The binder covered a stretch of β-strand surface on desulfoferrodoxin from Clostridium. Leucine, valine and methionine side chains formed a hydrophobic patch there, bordered by charged residues and by strand edges with backbone groups free for hydrogen bonding.

Target sequence: MNNDLSIYVSKNSGTAVLLLQGNGTDLTCGSEPMAKIVANTTDAAQEKHVPHITKNGNNIDVSVGSVEHPMTPEHFIEWIILVSGDRLEMAKLTPDMKPRAQFHNVTSGTVYAYCNLHSLWKADI

Starting design, a minibinder of 78 residues: QNVLWFFWYDTDPLEIRLDEEDDEAYFRFGDNPYIAVPGVVEVSEPEYDENDDGNLVVTVTVRLIDGRSWTLRQEIPQ

Structure prediction before any mutation:
Amino acid sequence: MNNDLSIYVSKNSGTAVLLLQGNGTDLTCGSEPMAKIVANTTDAAQEKHVPHITKNGNNIDVSVGSVEHPMTPEHFIEWIILVSGDRLEMAKLTPDMKPRAQFHNVTSGTVYAYCNLHSLWKADI
Amino acid sequence: QNVLWFFWYDTDPLEIRLDEEDDEAYFRFGDNPYIAVPGVVEVSEPEYDENDDGNLVVTVTVRLIDGRSWTLRQEIPQ
Repeated sequence: MNNDLSIYVSKNSGTAVLLLQGNGTDLTCGSEPMAKIVANTTDAAQEKHVPHITKNGNNIDVSVGSVEHPMTPEHFIEWIILVSGDRLEMAKLTPDMKPRAQFHNVTSGTVYAYCNLHSLWKADI
Repeated sequence: QNVLWFFWYDTDPLEIRLDEEDDEAYFRFGDNPYIAVPGVVEVSEPEYDENDDGNLVVTVTVRLIDGRSWTLRQEIPQ
């Protein structure tokens, strides 16, 4: 079984947390139960959401996706996360940026991308 | 016990406090309230850098109560 990162969100606040250890029971934001989001389960264009990963020497270049996702204030990729061994790295994005990130000195792991409308997506390196 | 991590959305500096008696780390970004992260037994000082694009890079290493360590790095657009 993969060591997938579990991610929970609060629908009311937009707060996202990453579960580093434990089973995720009883997570709340204030009095609101947090919802686990599951990558690659939203019915939306996969070619625009699944991270597209290109190896570049010892680094990886990530674009979201193989067809570029929109980047507007109403519809954009909010962040890209790398999980590789004991490394957890985030590139935070704003709507005026391209939906891209580069991660250094990595050969294996999982890349996650989060769309504010279409939720979580992932691809293995 | 659930050990959680939050990603920071602002450019404010990170403050870290470790309560060794309770095995909890407390993180604060700028003037926001502290976020408590139980299950942390060691935490590094935050390391700050700036990448070639001018984005702030913050790196923290944590060790969890189960013995596992994580290197947590965040690039924040300026």

At the start, binder V3 and W5 made backbone hydrogen bonds along one edge, at target L18, L20 and Q21. Binder T71, R73 and E75, in strand 8, paired with the other edge, from target D86 to K92. All structures and outcomes described here are predictions from a structural model, plausible but never verified by measurement.

## Round 1: T71W

In comparison to the starting design, the binder carrying T71W showed a predicted gain in affinity. The threonine in strand 8 had offered only backbone hydrogen bonds, to target D86 and L88. Tryptophan kept these and also lay against target R87 and E89, whose long side chains probably gave the broad ring a surface to rest on. T71W was carried forward.

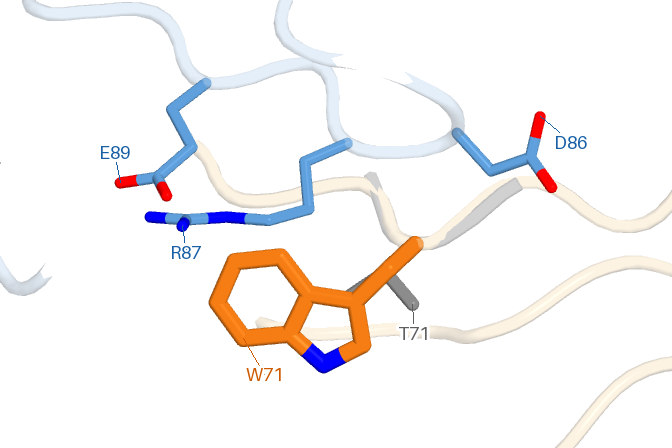
T71W with target D86, R87 and E89, showing the old side chain in gray, the new one in orange and target residues in blue. In every panel, a dashed line is a polar contact in that particular model; the text counts only contacts that most of the models share.

## Round 2: V3L

The mutation was V3L, and the model judged it destabilizing for binding. The loop valine had touched target Q21 and bonded to the backbone of target L20 and Q21. Leucine kept only the bond to Q21. Binder L64 and D66 also lost contacts while binder P33 to I35 met target C29 and G30, suggesting that the longer side chain changed how the binder sat. V3 was retained.

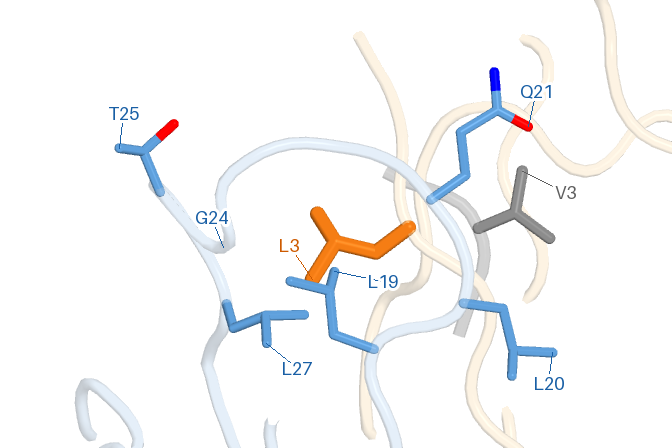
V3L with target L19, L20, Q21, G24, T25 and L27.

## Round 3: R73H

With R73H, the binder's modelled hold on the target loosened greatly. In strand 8, arginine had made backbone bonds to target L88 and M90 and a salt bridge to target E89. Histidine is shorter and mostly uncharged, but the variant could not be placed reliably, so the cause of the loss remained unclear. It was dropped.

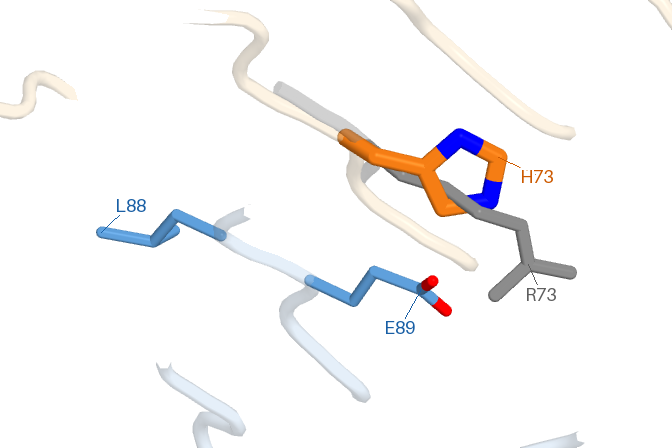
R73H with target L88 and E89.

## Round 4: L64Y

Compared with the best design so far, the binder carrying L64Y showed a loss of predicted affinity. The strand 7 leucine had rested against target L20, whereas tyrosine found no lasting partner. Its larger, polar-tipped ring may have fitted this hydrophobic spot poorly. Contacts also shifted elsewhere, with binder L4 leaving target V17 and binder N32 reaching target S13. L64 stayed.

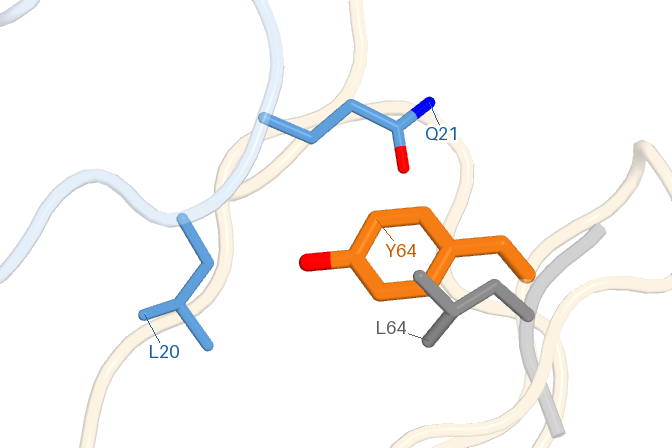
L64Y with target L20 and Q21.

## Round 5: D66L

For D66L, the computed verdict was strongly destabilizing for binding. The loop aspartate had lain against target Q21, and with leucine the model found no convincing binding arrangement. Aspartate often supports turns through hydrogen bonds that leucine cannot make, so the binder's own loop may have suffered. The mutation was discarded.

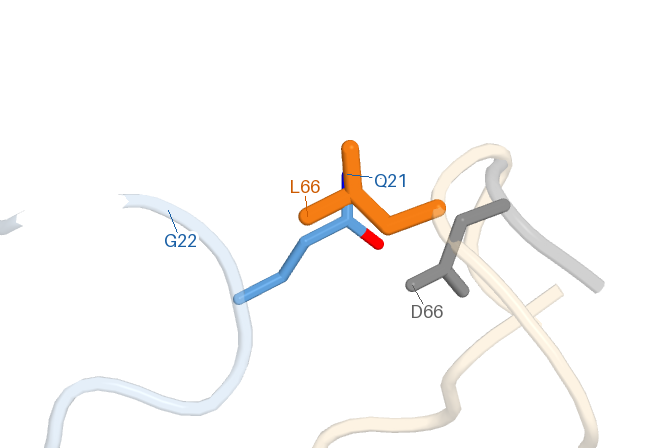
D66L, with the variant laid onto the earlier design's pose, beside target Q21 and G22.

## Round 6: L72Y

With L72Y, the predicted grip on the target weakened sharply. Leucine in strand 8 had met target L88, a match between aliphatic side chains. The tyrosine variant had no dependable pose, perhaps because the site could not accommodate a ring and a hydroxyl. It was not kept.

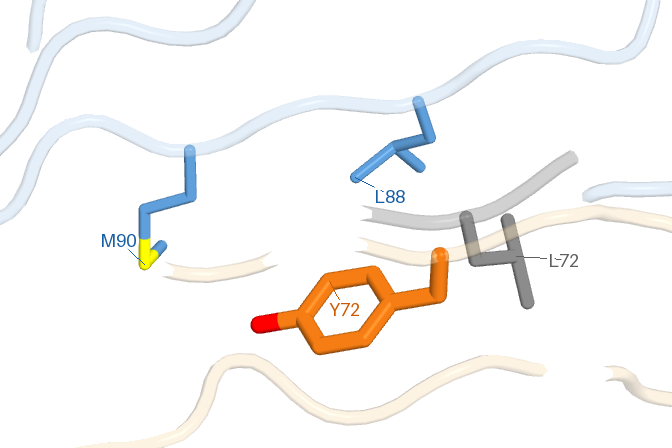
L72Y with target L88 and M90.

## Round 7: N2L

Relative to the best design so far, the binder carrying N2L lost predicted affinity. The loop asparagine had touched target L19, G24 and L27 and hydrogen-bonded to the backbone of target N23, G24 and T25. Leucine made no consistent contact, and binder W5 and F7 lost some packing. The amide had probably anchored this end of the chain, and N2 was retained.

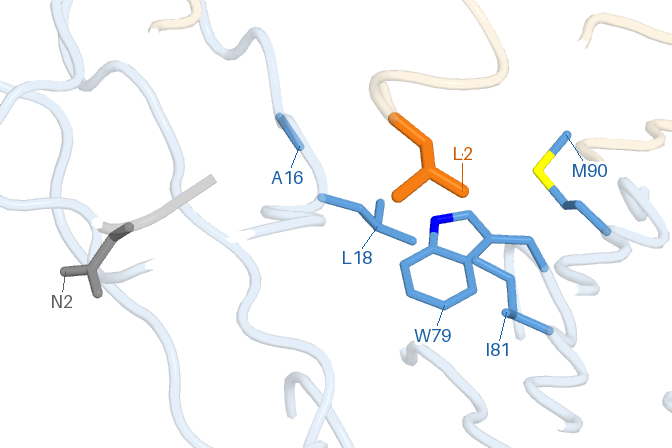
N2L, with the old binder laid onto the new pose, shown with target A16, L18, W79, I81 and M90.

## Round 8: F7Y

The change was F7Y, predicted to be highly destabilizing for binding. Phenylalanine in strand 1 had nestled among target L18, W79, I81 and M90. With tyrosine, the model could not settle on a complex. The likely difficulty was burying a hydroxyl in such nonpolar surroundings. F7 stayed.

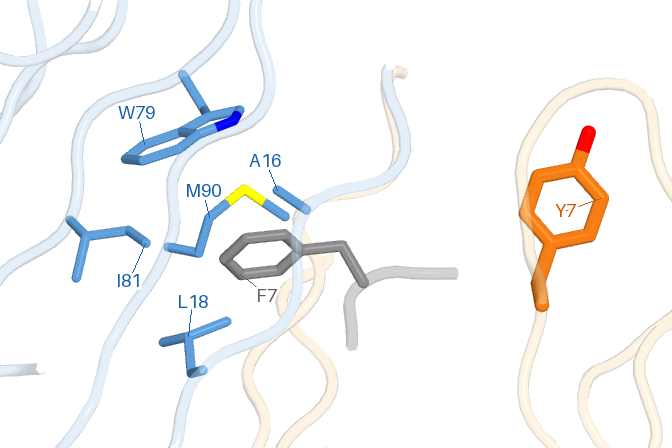
F7Y, with the variant laid onto the earlier design's pose, among target A16, L18, W79, I81 and M90.

## Round 9: L4I

With L4I, the modelled hold on the target was about the same. The strand 1 leucine had contacted target V17, L19 and L27, and isoleucine kept V17 and L27. A hydrophobic side chain of equal size apparently sufficed, but with no clear gain the mutation was not adopted.

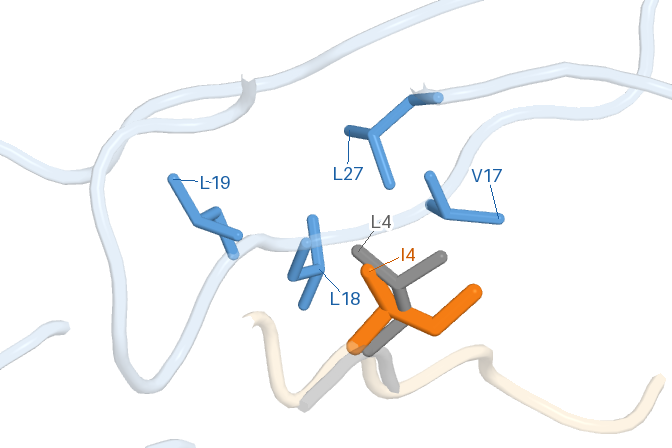
L4I with target V17, L18, L19 and L27.

## Round 10: F6E

Against the best design so far, the binder carrying F6E showed a large loss of predicted affinity. This strand 1 phenylalanine had only grazed target A16 and V17, yet the glutamate variant could not be positioned with confidence. Such light contacts did not explain the loss, though the charge may have disturbed the binder's fold. F6E was dropped.

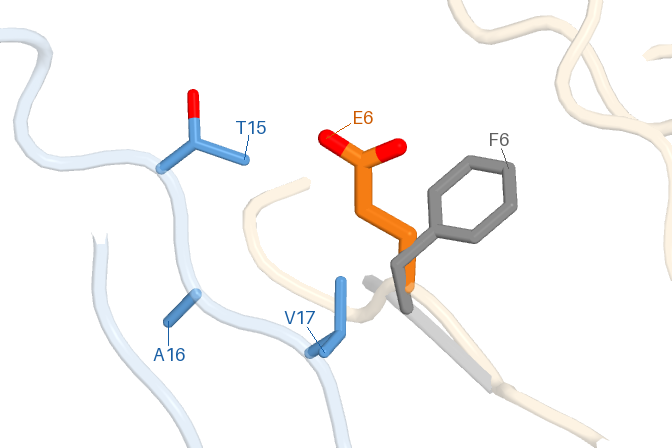
F6E with target T15, A16 and V17.

## Round 11: L64Q

The model's verdict on L64Q was strongly destabilizing for binding. Leucine had covered target L20, while glutamine yielded no trustworthy complex. Together with the tyrosine result, this suggested that the position favored a compact, nonpolar side chain. Leucine was again retained.

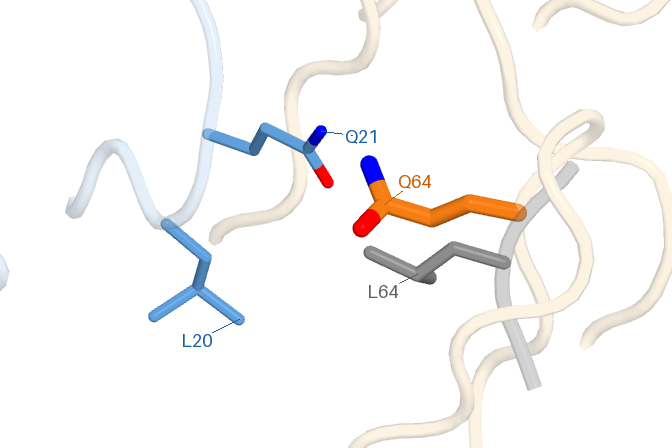
L64Q with target L20 and Q21.

## Round 12: P33L/Y34I/L72I/Q74L

With P33L/Y34I/L72I/Q74L, the binder's predicted hold tightened greatly. In strand 4, P33 and Y34 had made no persistent contact with the target. Now binder L33 sat against target A16, L18 and W79, while binder I34 touched target V17 and made backbone bonds to target A16 and L18. In strand 8, I72 and L74 kept their predecessors' partners, target L88 and M90 respectively.

The whole pose shifted. Binder N2 lost its bonds to target N23 and G24, binder F29 reached target M90 and K92, and binder D12 formed a salt bridge with that lysine. Replacing proline and adding a strand-favoring isoleucine may have helped strand 4 pair with the target, and leucine plausibly suited the methionine better than glutamine had. No mutation was tested alone, so the credit belonged to the set, and all four were carried forward.

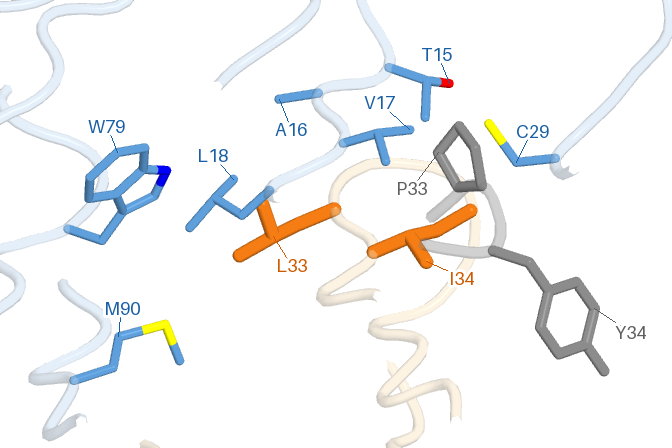
Y34I and P33L, with the old binder laid onto the new pose, beside target T15 to L18, C29, W79 and M90.

## Round 13: R73Q

In comparison to the best design so far, the binder carrying R73Q showed essentially no change in predicted affinity. Glutamine preserved the backbone bonds to target L88 and M90 but gave up the packing and salt bridge with target E89. The bridge from binder D12 to target K92 also disappeared. These charge pairs seemed dispensable in this pose, which cautioned against blaming the earlier histidine result on charge alone. R73 stayed.

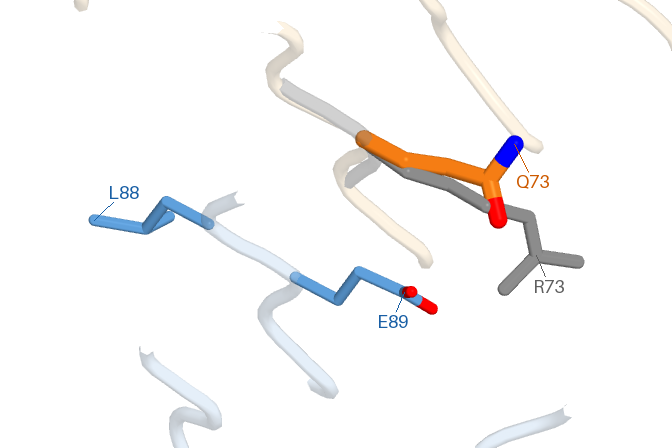
R73Q with target L88 and E89.

## Round 14: I76E

The mutation was I76E, computed to be severely destabilizing for binding. Both isoleucine and glutamate merely brushed target K92 from strand 8, so the contacts offered no explanation. Glutamate formed no salt bridge with the lysine, and it may have removed hydrophobic support from the end of the strand. It was discarded.

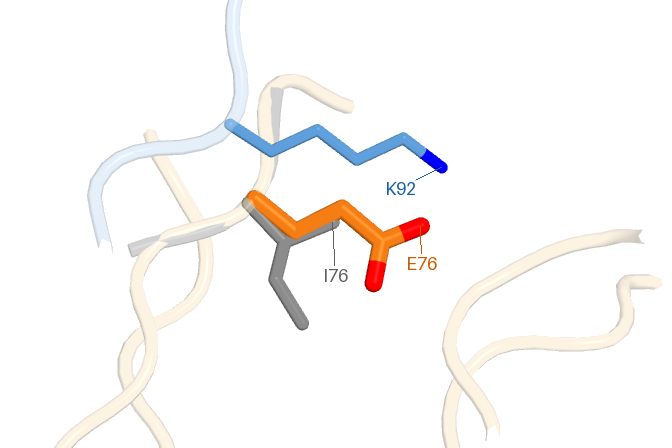
I76E with target K92.

## Round 15: F29L

With F29L, the expected hold on the target was roughly unchanged. Phenylalanine in strand 3 had spanned target M90 and K92, while leucine reached only K92. Binder L33 traded target A16 for K92, and binder D12 and D31 lost polar contacts. The aromatic ring appeared inessential, but leucine brought no advantage and was not kept.

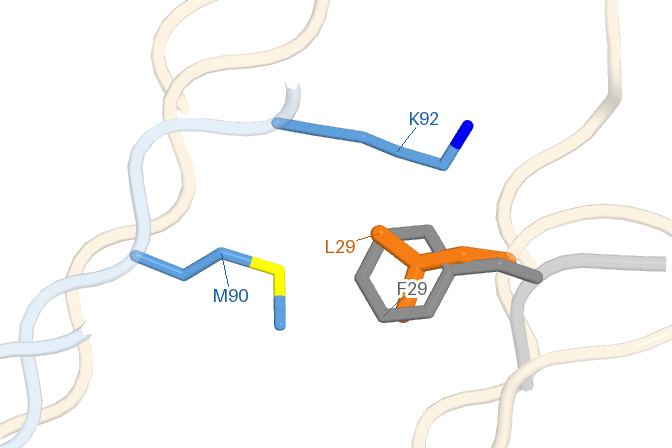
F29L with target M90 and K92.

## Round 16: I76L

Compared with the best design so far, the binder carrying I76L gained predicted affinity. Where isoleucine had only skimmed target K92, leucine settled against it, as did binder Y9. Contacts were lost from binder D12 to target K92, binder P38 to target Q21 and binder P77 to target M97. Leucine branches farther from the backbone and may have better reached the lysine's hydrocarbon stem, a reading consistent with the glutamate result. I76L was kept.

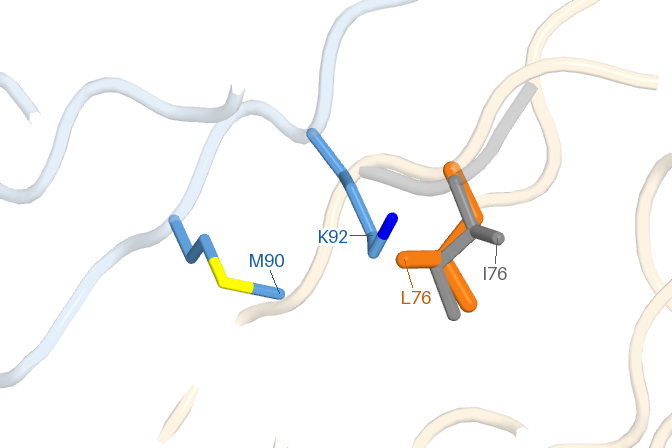
I76L with target M90 and K92.

## The final design and what the target wants

The best design overall carried P33L/Y34I/T71W/L72I/Q74L/I76L. It was predicted to bind far better than the start, and its interface was modelled with confidence.

Final sequence: QNVLWFFWYDTDPLEIRLDEEDDEAYFRFGDNLIIAVPGVVEVSEPEYDENDDGNLVVTVTVRLIDGRSWWIRLELPQ

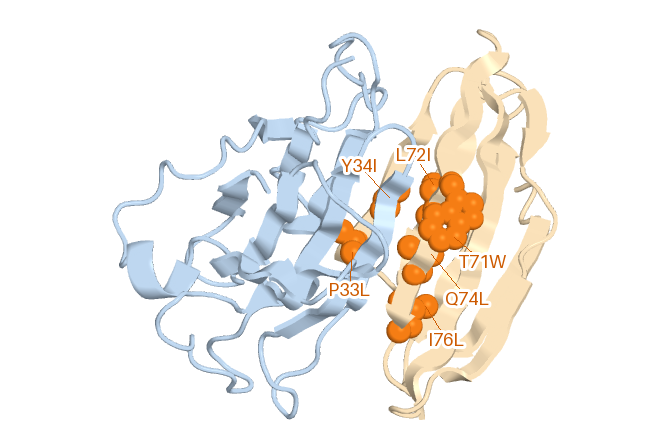
The whole final complex, with the target in pale blue, the binder in pale orange and side chains that differ from the start as orange spheres.

The predictions favored backbone pairing along both edges of the site. Binder N32, I34 and A36 bonded to target A16, L18 and L20, taking over the edge first held by the binder's N-terminal residues. Binder W71, R73 and E75 paired along target D86 to K92.

Between those edges, the predictions favored hydrophobic cover: aliphatic side chains at binder positions 33, 35, 37, 72 and 74 over target L18, L20, L88 and M90, with binder W70 against target L20 and V83. Even the charged rim seemed to reward packing more than salt bridges, with tryptophan preferred at binder position 71 and leucine at 76. Binder position 73 tolerated glutamine as well as arginine, and position 29 accepted leucine as well as phenylalanine.

The predictions argued against glutamate at binder position 76 and, in the earlier pose, against histidine at 73, tyrosine at 7, 64 or 72, glutamine at 64, glutamate at 6, and leucine at loop positions 2, 3 or 66. Those earlier mutations were not retested after the pose shifted. Broadly, the model favored keeping the strand pairing intact and keeping hydroxyls and other polar groups off the hydrophobic patch.